Designing a minibinder against L-rhamnose mutarotase

The starting design is a 66-residue minibinder that lays its first two helices against the target, L-rhamnose mutarotase.

Target sequence: MERVCFLLRVRADRLDEYRERHRAVWSEMREALVECGWGNYTLFLRADGLLVGYLECEDFAAAQRCMEARAVNARWQAEMAPFFELPTGDRPGSDPAAPGRGAEEAAGTVFERLEEVFHLA

Starting design: LEELRRAVRTYRELAERYGFGYSRRMIEALLRETEELMEAGEDEEDEEYREVLRESREALREIINQ

Modelled complex:
Amino acid sequence: MERVCFLLRVRADRLDEYRERHRAVWSEMREALVECGWGNYTLFLRADGLLVGYLECEDFAAAQRCMEARAVNARWQAEMAPFFELPTGDRPGSDPAAPGRGAEEAAGTVFERLEEVFHLA
Amino acid sequence: LEELRRAVRTYRELAERYGFGYSRRMIEALLRETEELMEAGEDEEDEEYREVLRESREALREIINQ
């Protein structure tokens, strides 16, 4: 079992709409998350837009690949993309050393996974 | 259907700004769904429905072929 904690940034001027959209996450999306093994999946939002995500799963890489294969996830991520700040303030075209290297950032968000440093069972 | 149209528009914009690889797997998943819907609805009489699917497929294929 893995415990996963990650950070994202929601645009400060879109926080209310982001909250509203998450009061009624599509049932098909919720079903996909369960089927792909996203357990205790919880999102916390700080008033300045910092989004903290937590989940438990057997294998996070596999859980992510499972979601990436679901068309409902692609539709949902497209709906959510306008709410997030993109990776870095600079676009790929401004950094010749890393064109097209934003696969993890390619989810349309700045995604940062945190290290687990303590757990009490 | 409206969710499909919006998703295609969004991914076209993302591909233009960051390149196809940015959302590759999600674009491929949308294309599979679109093709499945077209196959299942070959006898569908709603012309708008069929046209939206055809437009979405073409757009997704264009994104993939960049």
């Amino acid at each position: 079992m893995e415990r996963v904690c990650f950070l994202l940034r929601v645009r400060a001027d879109r926080l209310d709409e982001y909250r509203e959209r998450h009061r009624a996450v599509w049932s098909e999306m919720r079903e996909a998350l369960v089927e792909c093994g996203w357990g205790n999946y919880t999102l916390f939002l700080r008033a300045d837009g910092l989004l903290v995500g937590y989940l438990e799963c057997e294998d996070f890489a596999a859980a992510q690949r499972c979601m990436e294969a679901r068309a409902v996830n692609a539709r949902w991520q497209a709906e959510m993309a306008p709410f997030f700040e993109l990776p870095t303030g600079d676009r790929p075209g401004s950094d010749p050393a890393a064109p097209g290297r934003g696969a993890e950032e390619a989810a349309g968000t700045v995604f940062e996974r945190l290290e687990e440093v303590f757990h009490l069972a | 259907l409206e969710e499909l149209r919006r998703a295609v528009r969004t991914y076209r914009e993302l591909a233009e700004r960051y390149g196809f690889g940015y959302s590759r797997r999600m674009i491929e998943a949308l294309l599979r769904e679109t093709e499945e819907l077209m196959e299942a609805g070959e006898d569908e009489e709603d012309e708008e429905y069929r046209e939206v699917l055809r437009e979405s497929r073409e757009a997704l294929r264009e994104i993939i072929n960049q």

Every structure here is computed, and every verdict on binding is a prediction drawn from a modelled interface, with nothing measured.

At the centre, binder Ala7, Thr10, Tyr11, Met26 and Leu30 cover the target helix bearing Ala74, Arg75, Gln77 and Ala78. Salt bridges surround them: binder Glu3 and Glu33 pair with target Arg75, binder Arg6 with target Glu79, and binder Arg25 with target Glu68. Each variant edits the best binder so far, the incumbent, and is judged against it.

Should we expect E3R to boost binding?

Prediction: No, expect no change. In the first helix, binder Glu3 rests against target Trp26 and pairs with target Arg75. Arginine keeps the tryptophan contact and gives up the salt bridge, which suggests that this bridge is dispensable. The incumbent stays.

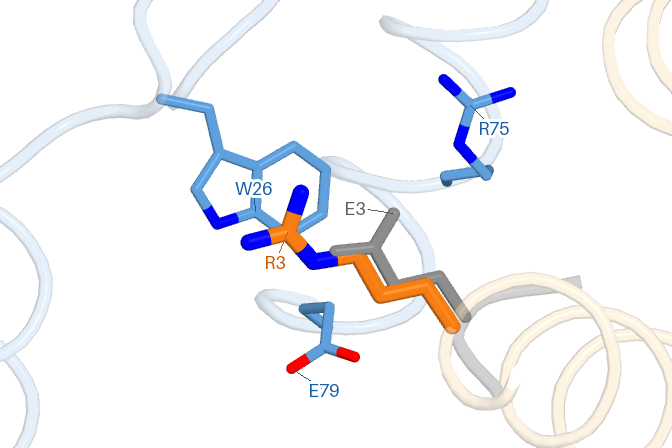
E3R beside target Trp26, Arg75 and Glu79, with the old side chain gray, the new one orange and target residues blue. In every panel, a dashed line is a polar contact in that particular model; the discussion ignores those that don't recur across predictions.

Would E3S, M26Q, E28D and R32E together make the binder hold the target any differently?

Prediction: Yes, more weakly. The variant has no reliable placement. In the incumbent, Met26 lies against target Ala74 and Gln77, and binder Arg32 hydrogen-bonds to the backbone of target Ala69, while binder Glu28 has no lasting partner. A polar glutamine or a reversed charge may disturb these contacts, but no edit can be singled out.

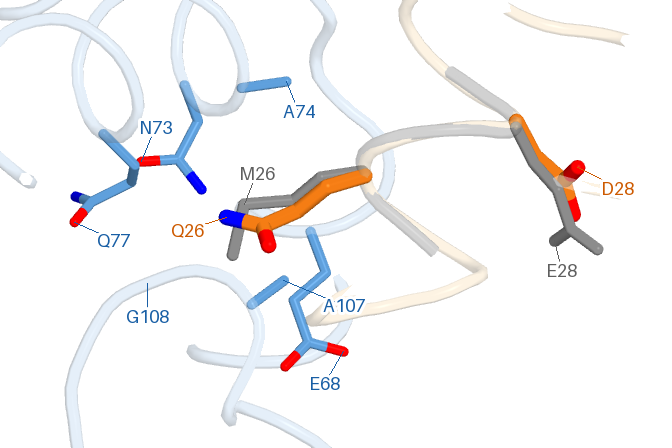
M26Q and E28D with target Glu68, Asn73, Ala74, Gln77, Ala107 and Gly108.

Does A7F help, hurt or make no difference?

Prediction: It hurts. Binder Ala7 sits against target Arg75, and with phenylalanine there the docking becomes uncertain. The space probably suits a methyl group better than a ring.

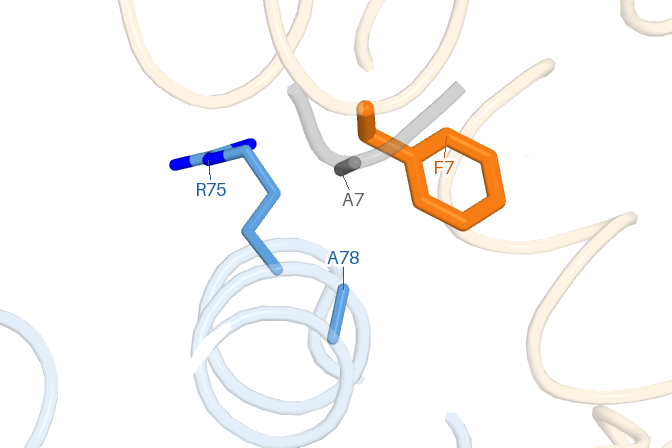
A7F with target Arg75 and Ala78.

How does L14Y affect the thermodynamic favourability of binding?

Prediction: It is essentially unaffected. Binder Leu14, in the first helix, makes no consistent contact, whereas tyrosine reaches target Ala81 and the binder shifts. An added contact need not bring a net gain, and the incumbent stays.

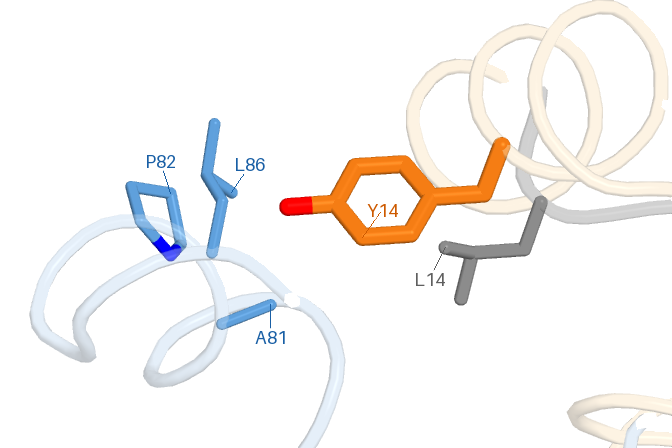
L14Y with target Ala81, Pro82 and Leu86.

Should we expect stronger binding from E3L?

Prediction: No, expect about the same. Leucine loses the salt bridge to target Arg75 but lies against target Trp26 and Glu79. Acidic, basic and nonpolar side chains all reach the tryptophan from here, plausibly through their hydrocarbon portions. The edit is not kept.

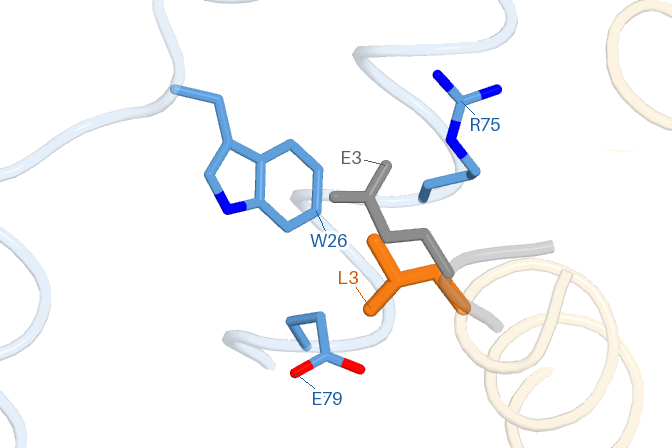
E3L with target Trp26, Arg75 and Glu79.

Would E33R change how tightly the binder holds on?

Prediction: Yes, it holds far more weakly. Binder Glu33, in the second helix, touches target Ala71 and pairs with target Arg75, though it also lies near the like-charged target Glu28. With arginine, no convincing complex emerges. Facing Arg75 with a positive charge likely costs more than any relief near Glu28 repays.

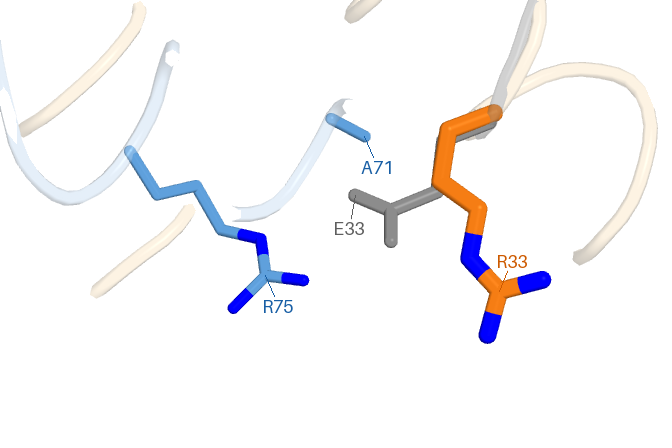
E33R laid onto the earlier design's pose, with target Ala71 and Arg75.

How do E3R, L14Y, Y22L and S23Y rate together: helpful, harmful or neutral?

Prediction: Helpful. Binder Arg3 keeps target Trp26 without the salt bridge, and binder Tyr14 meets target Ala81. In the second helix, Tyr22 lies against target Glu105 and Gly108 and bonds to the latter's backbone, whereas its replacement, leucine, only grazes target Ala107 and Gly108. Binder position 23 has no steady partner before or after. Elsewhere, binder Tyr11 gains a hydrogen bond to the backbone of target Ala78.

E3R and L14Y are each neutral alone, so the gain may come from the other edits or from the combination. All four carry forward in the new incumbent.

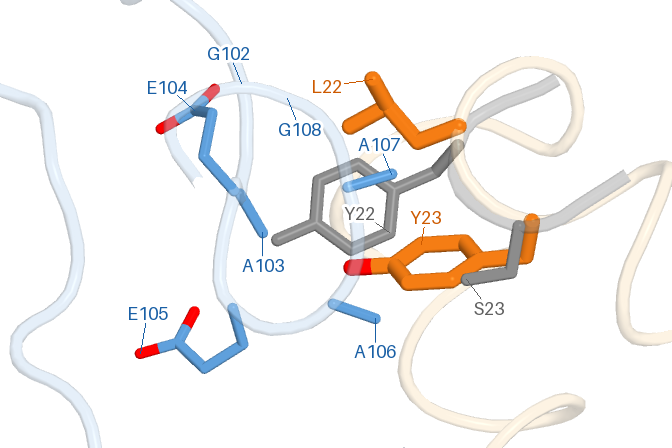
Y22L and S23Y with the target stretch from Gly102 to Gly108.

What does I27V do to the favourability of binding?

Prediction: It goes down. Neither side chain at this second-helix position steadily touches the target, so the contacts offer no explanation. Losing a methyl group may loosen the binder's own packing.

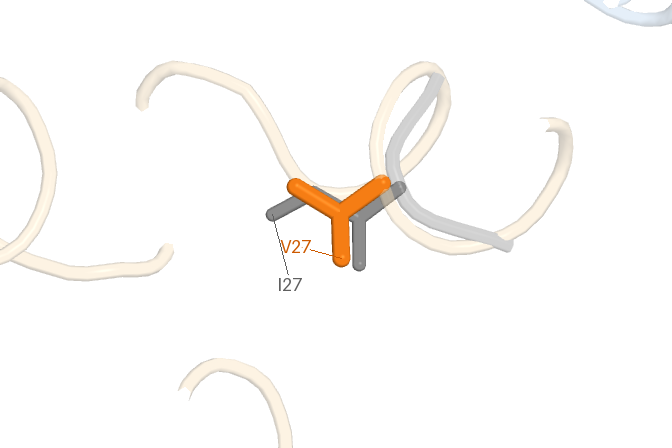
I27V, with no target residue close enough to draw.

Should we expect a boost from T10W, Y23M, A29L and L30F?

Prediction: No, expect a steep decline. In the incumbent, Thr10 meets target Ala78, Leu30 meets target Ala74, and Ala29 skims target Glu68 through Ala71. All three grow, and the variant cannot be placed with confidence. Crowding against the target helix is plausible, although replacing binder Tyr23 may also matter.

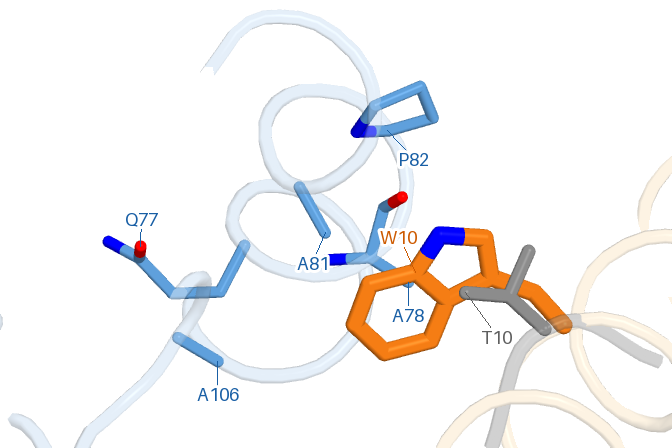
T10W laid onto the earlier design's pose, with target Gln77, Ala78, Ala81 and Pro82.

Would Y18V leave the binder binding any differently from the incumbent?

Prediction: Yes, far more weakly. Binder Tyr18, late in the first helix, leans on target Leu86, while valine meets target Asp90, Arg91 and Pro92. Binder Leu22 also picks up target Arg91, but binder Tyr11 loses its bond to the backbone of target Ala78. The new loop contacts apparently cannot make up for that bond and the aromatic ring.

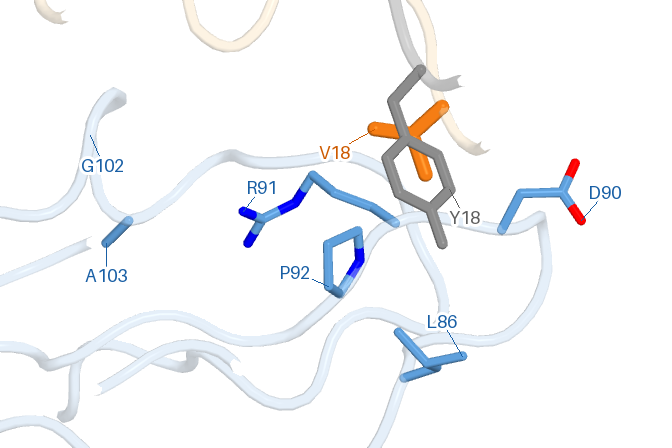
Y18V with target Leu86, Asp90, Arg91 and Pro92.

Is R3E helpful, harmful or neutral?

Prediction: Harmful. Glutamate keeps the contact with target Trp26 and restores the salt bridge to target Arg75, so the contacts do not explain the loss. These same two residues are interchangeable in the starting design, which suggests that the preference here depends on the rest of the binder.

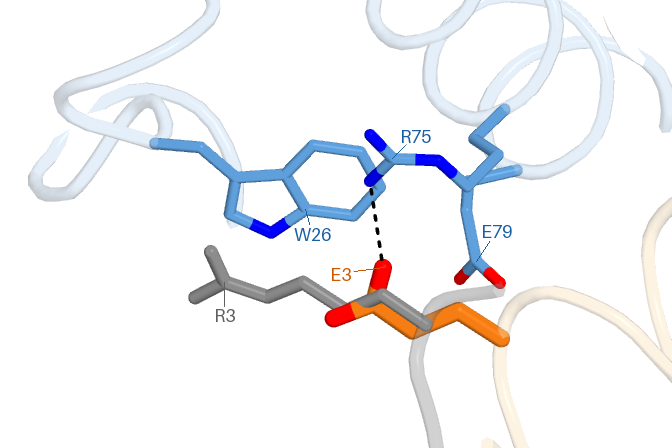
R3E with target Trp26, Arg75 and Glu79.

How does the favourability of binding respond to R3S, R6E, Y11M and A29S?

Prediction: It drops sharply. No dependable binding arrangement appears. R6E puts a negative charge where the binder pairs with target Glu79, and Y11M removes the tyrosine that bonds to the backbone of target Ala74 and Ala78. The serines replace residues beside target Trp26 and Ala69. Any of these changes could contribute.

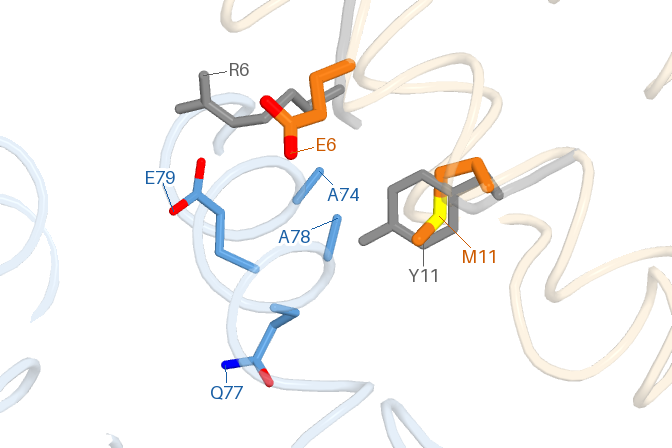
Y11M and R6E laid onto the earlier design's pose, with target Ala74, Gln77, Ala78 and Glu79.

Should we expect Y23I to strengthen binding?

Prediction: No, expect a large decline. Binder Tyr23 has no persistent target contact, yet isoleucine leaves the docking unresolved. The contacts do not account for this; perhaps a beta-branched side chain fits poorly early in the second helix.

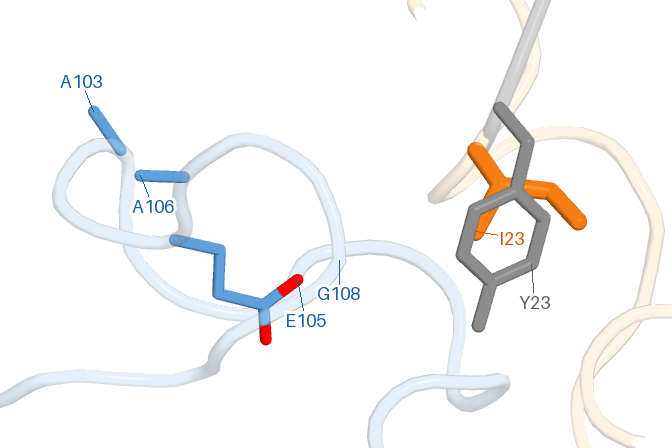
Y23I with target Ala103, Glu105, Ala106 and Gly108.

Would F20P make the binder grip the target any differently?

Prediction: Yes, far more strongly. Position 20 lies in the loop between the binder's first two helices, and neither residue there steadily touches the target. The binder shifts, however: its Tyr14 gains a hydrogen bond to the backbone of target Ala81, and its Tyr14 and Leu22 both settle against target Pro87. Proline restricts the backbone and may favor a turn that presents these side chains better. This variant becomes the incumbent.

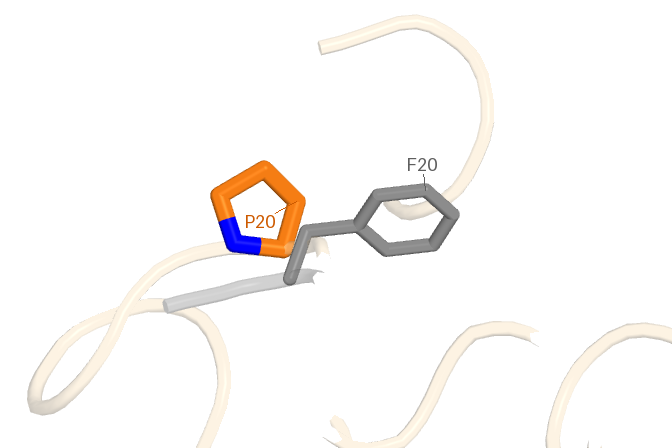
F20P with the old binder laid onto the new pose and no target residue close enough to draw.

Does Y11F help, hurt or leave things as they are?

Prediction: It hurts. Phenylalanine still covers target Ala74 and Ala78 but lacks the hydroxyl that bonds to their backbone. The binder moves, and its Tyr14, Tyr18 and Leu22 all lose target Pro87. The hydroxyl therefore seems to help position the wider interface.

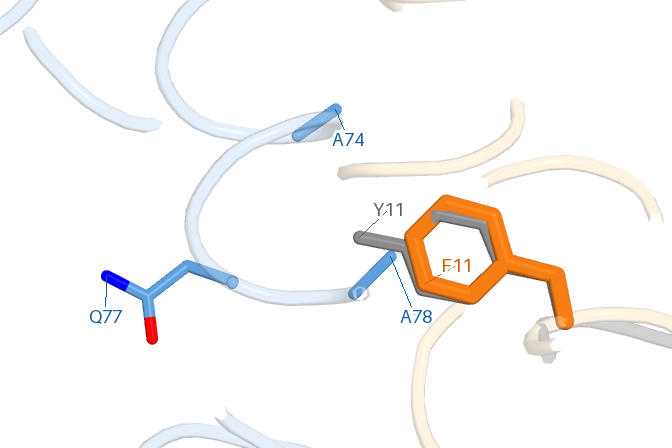
Y11F with target Ala74, Gln77 and Ala78.

How is the favourability of binding affected by Y14I, L22N, R25Q and E33R?

Prediction: It falls a long way. In the incumbent, Tyr14 engages target Ala81 and Pro87, Leu22 lies along the target loop from Pro87 to Asp90, and Arg25 pairs with target Glu68. The variant has no trustworthy placement. E33R is very damaging by itself in the starting design and may suffice here, so we learn little about the other edits.

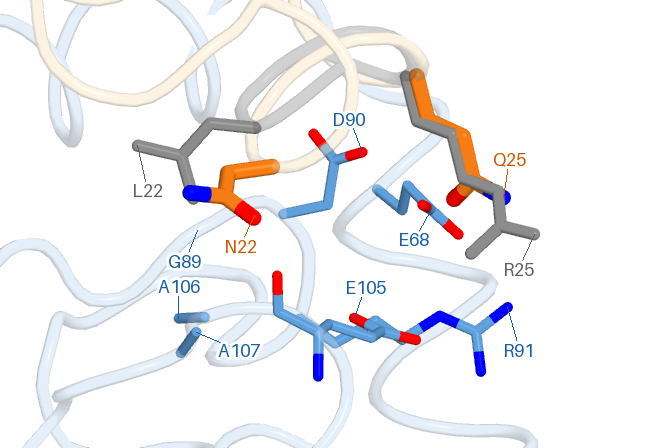
R25Q and L22N laid onto the earlier design's pose, with target Glu68, Gly89, Asp90 and Arg91.

The best design overall carries E3R, L14Y, F20P, Y22L and S23Y. It is predicted to bind far better than the start, and its interface is modelled with confidence.

Final design: LERLRRAVRTYREYAERYGPGLYRRMIEALLRETEELMEAGEDEEDEEYREVLRESREALREIINQ

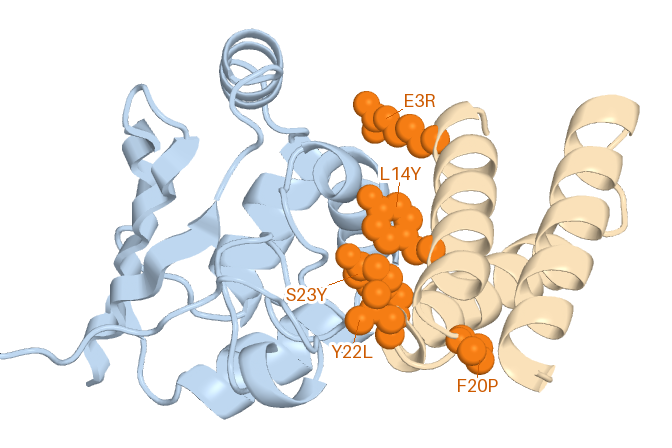
The whole final complex, with the target pale blue, the binder pale orange and side chains that differ from the start as orange spheres.

What, then, does this target want? At the centre, the predictions favor binder Tyr11, whose ring covers target Ala74 and Ala78 while its hydroxyl bonds to their backbone. Around it they favor keeping the binder's small Ala7, Thr10 and Ala29 and its nonpolar Met26 and Leu30. At the edges they favor complementary charges: binder Glu33 for target Arg75 most clearly, with binder Arg6 for target Glu79 and Arg25 for target Glu68 changed only in groups. Beside target Trp26, binder Arg3 is preferred to glutamate once its companion edits are present.

Toward the target loop, the favored binder gathers Tyr14, Tyr18 and Leu22 around target Pro87, makes backbone hydrogen bonds with target Asp90, and has Pro20 in its own turn. The predictions argue against bulk at binder position 7, a positive charge at 33, losing the hydroxyl at 11, valine at 18 or 27, and isoleucine at 23. They also suggest that a residue need not touch the target to matter.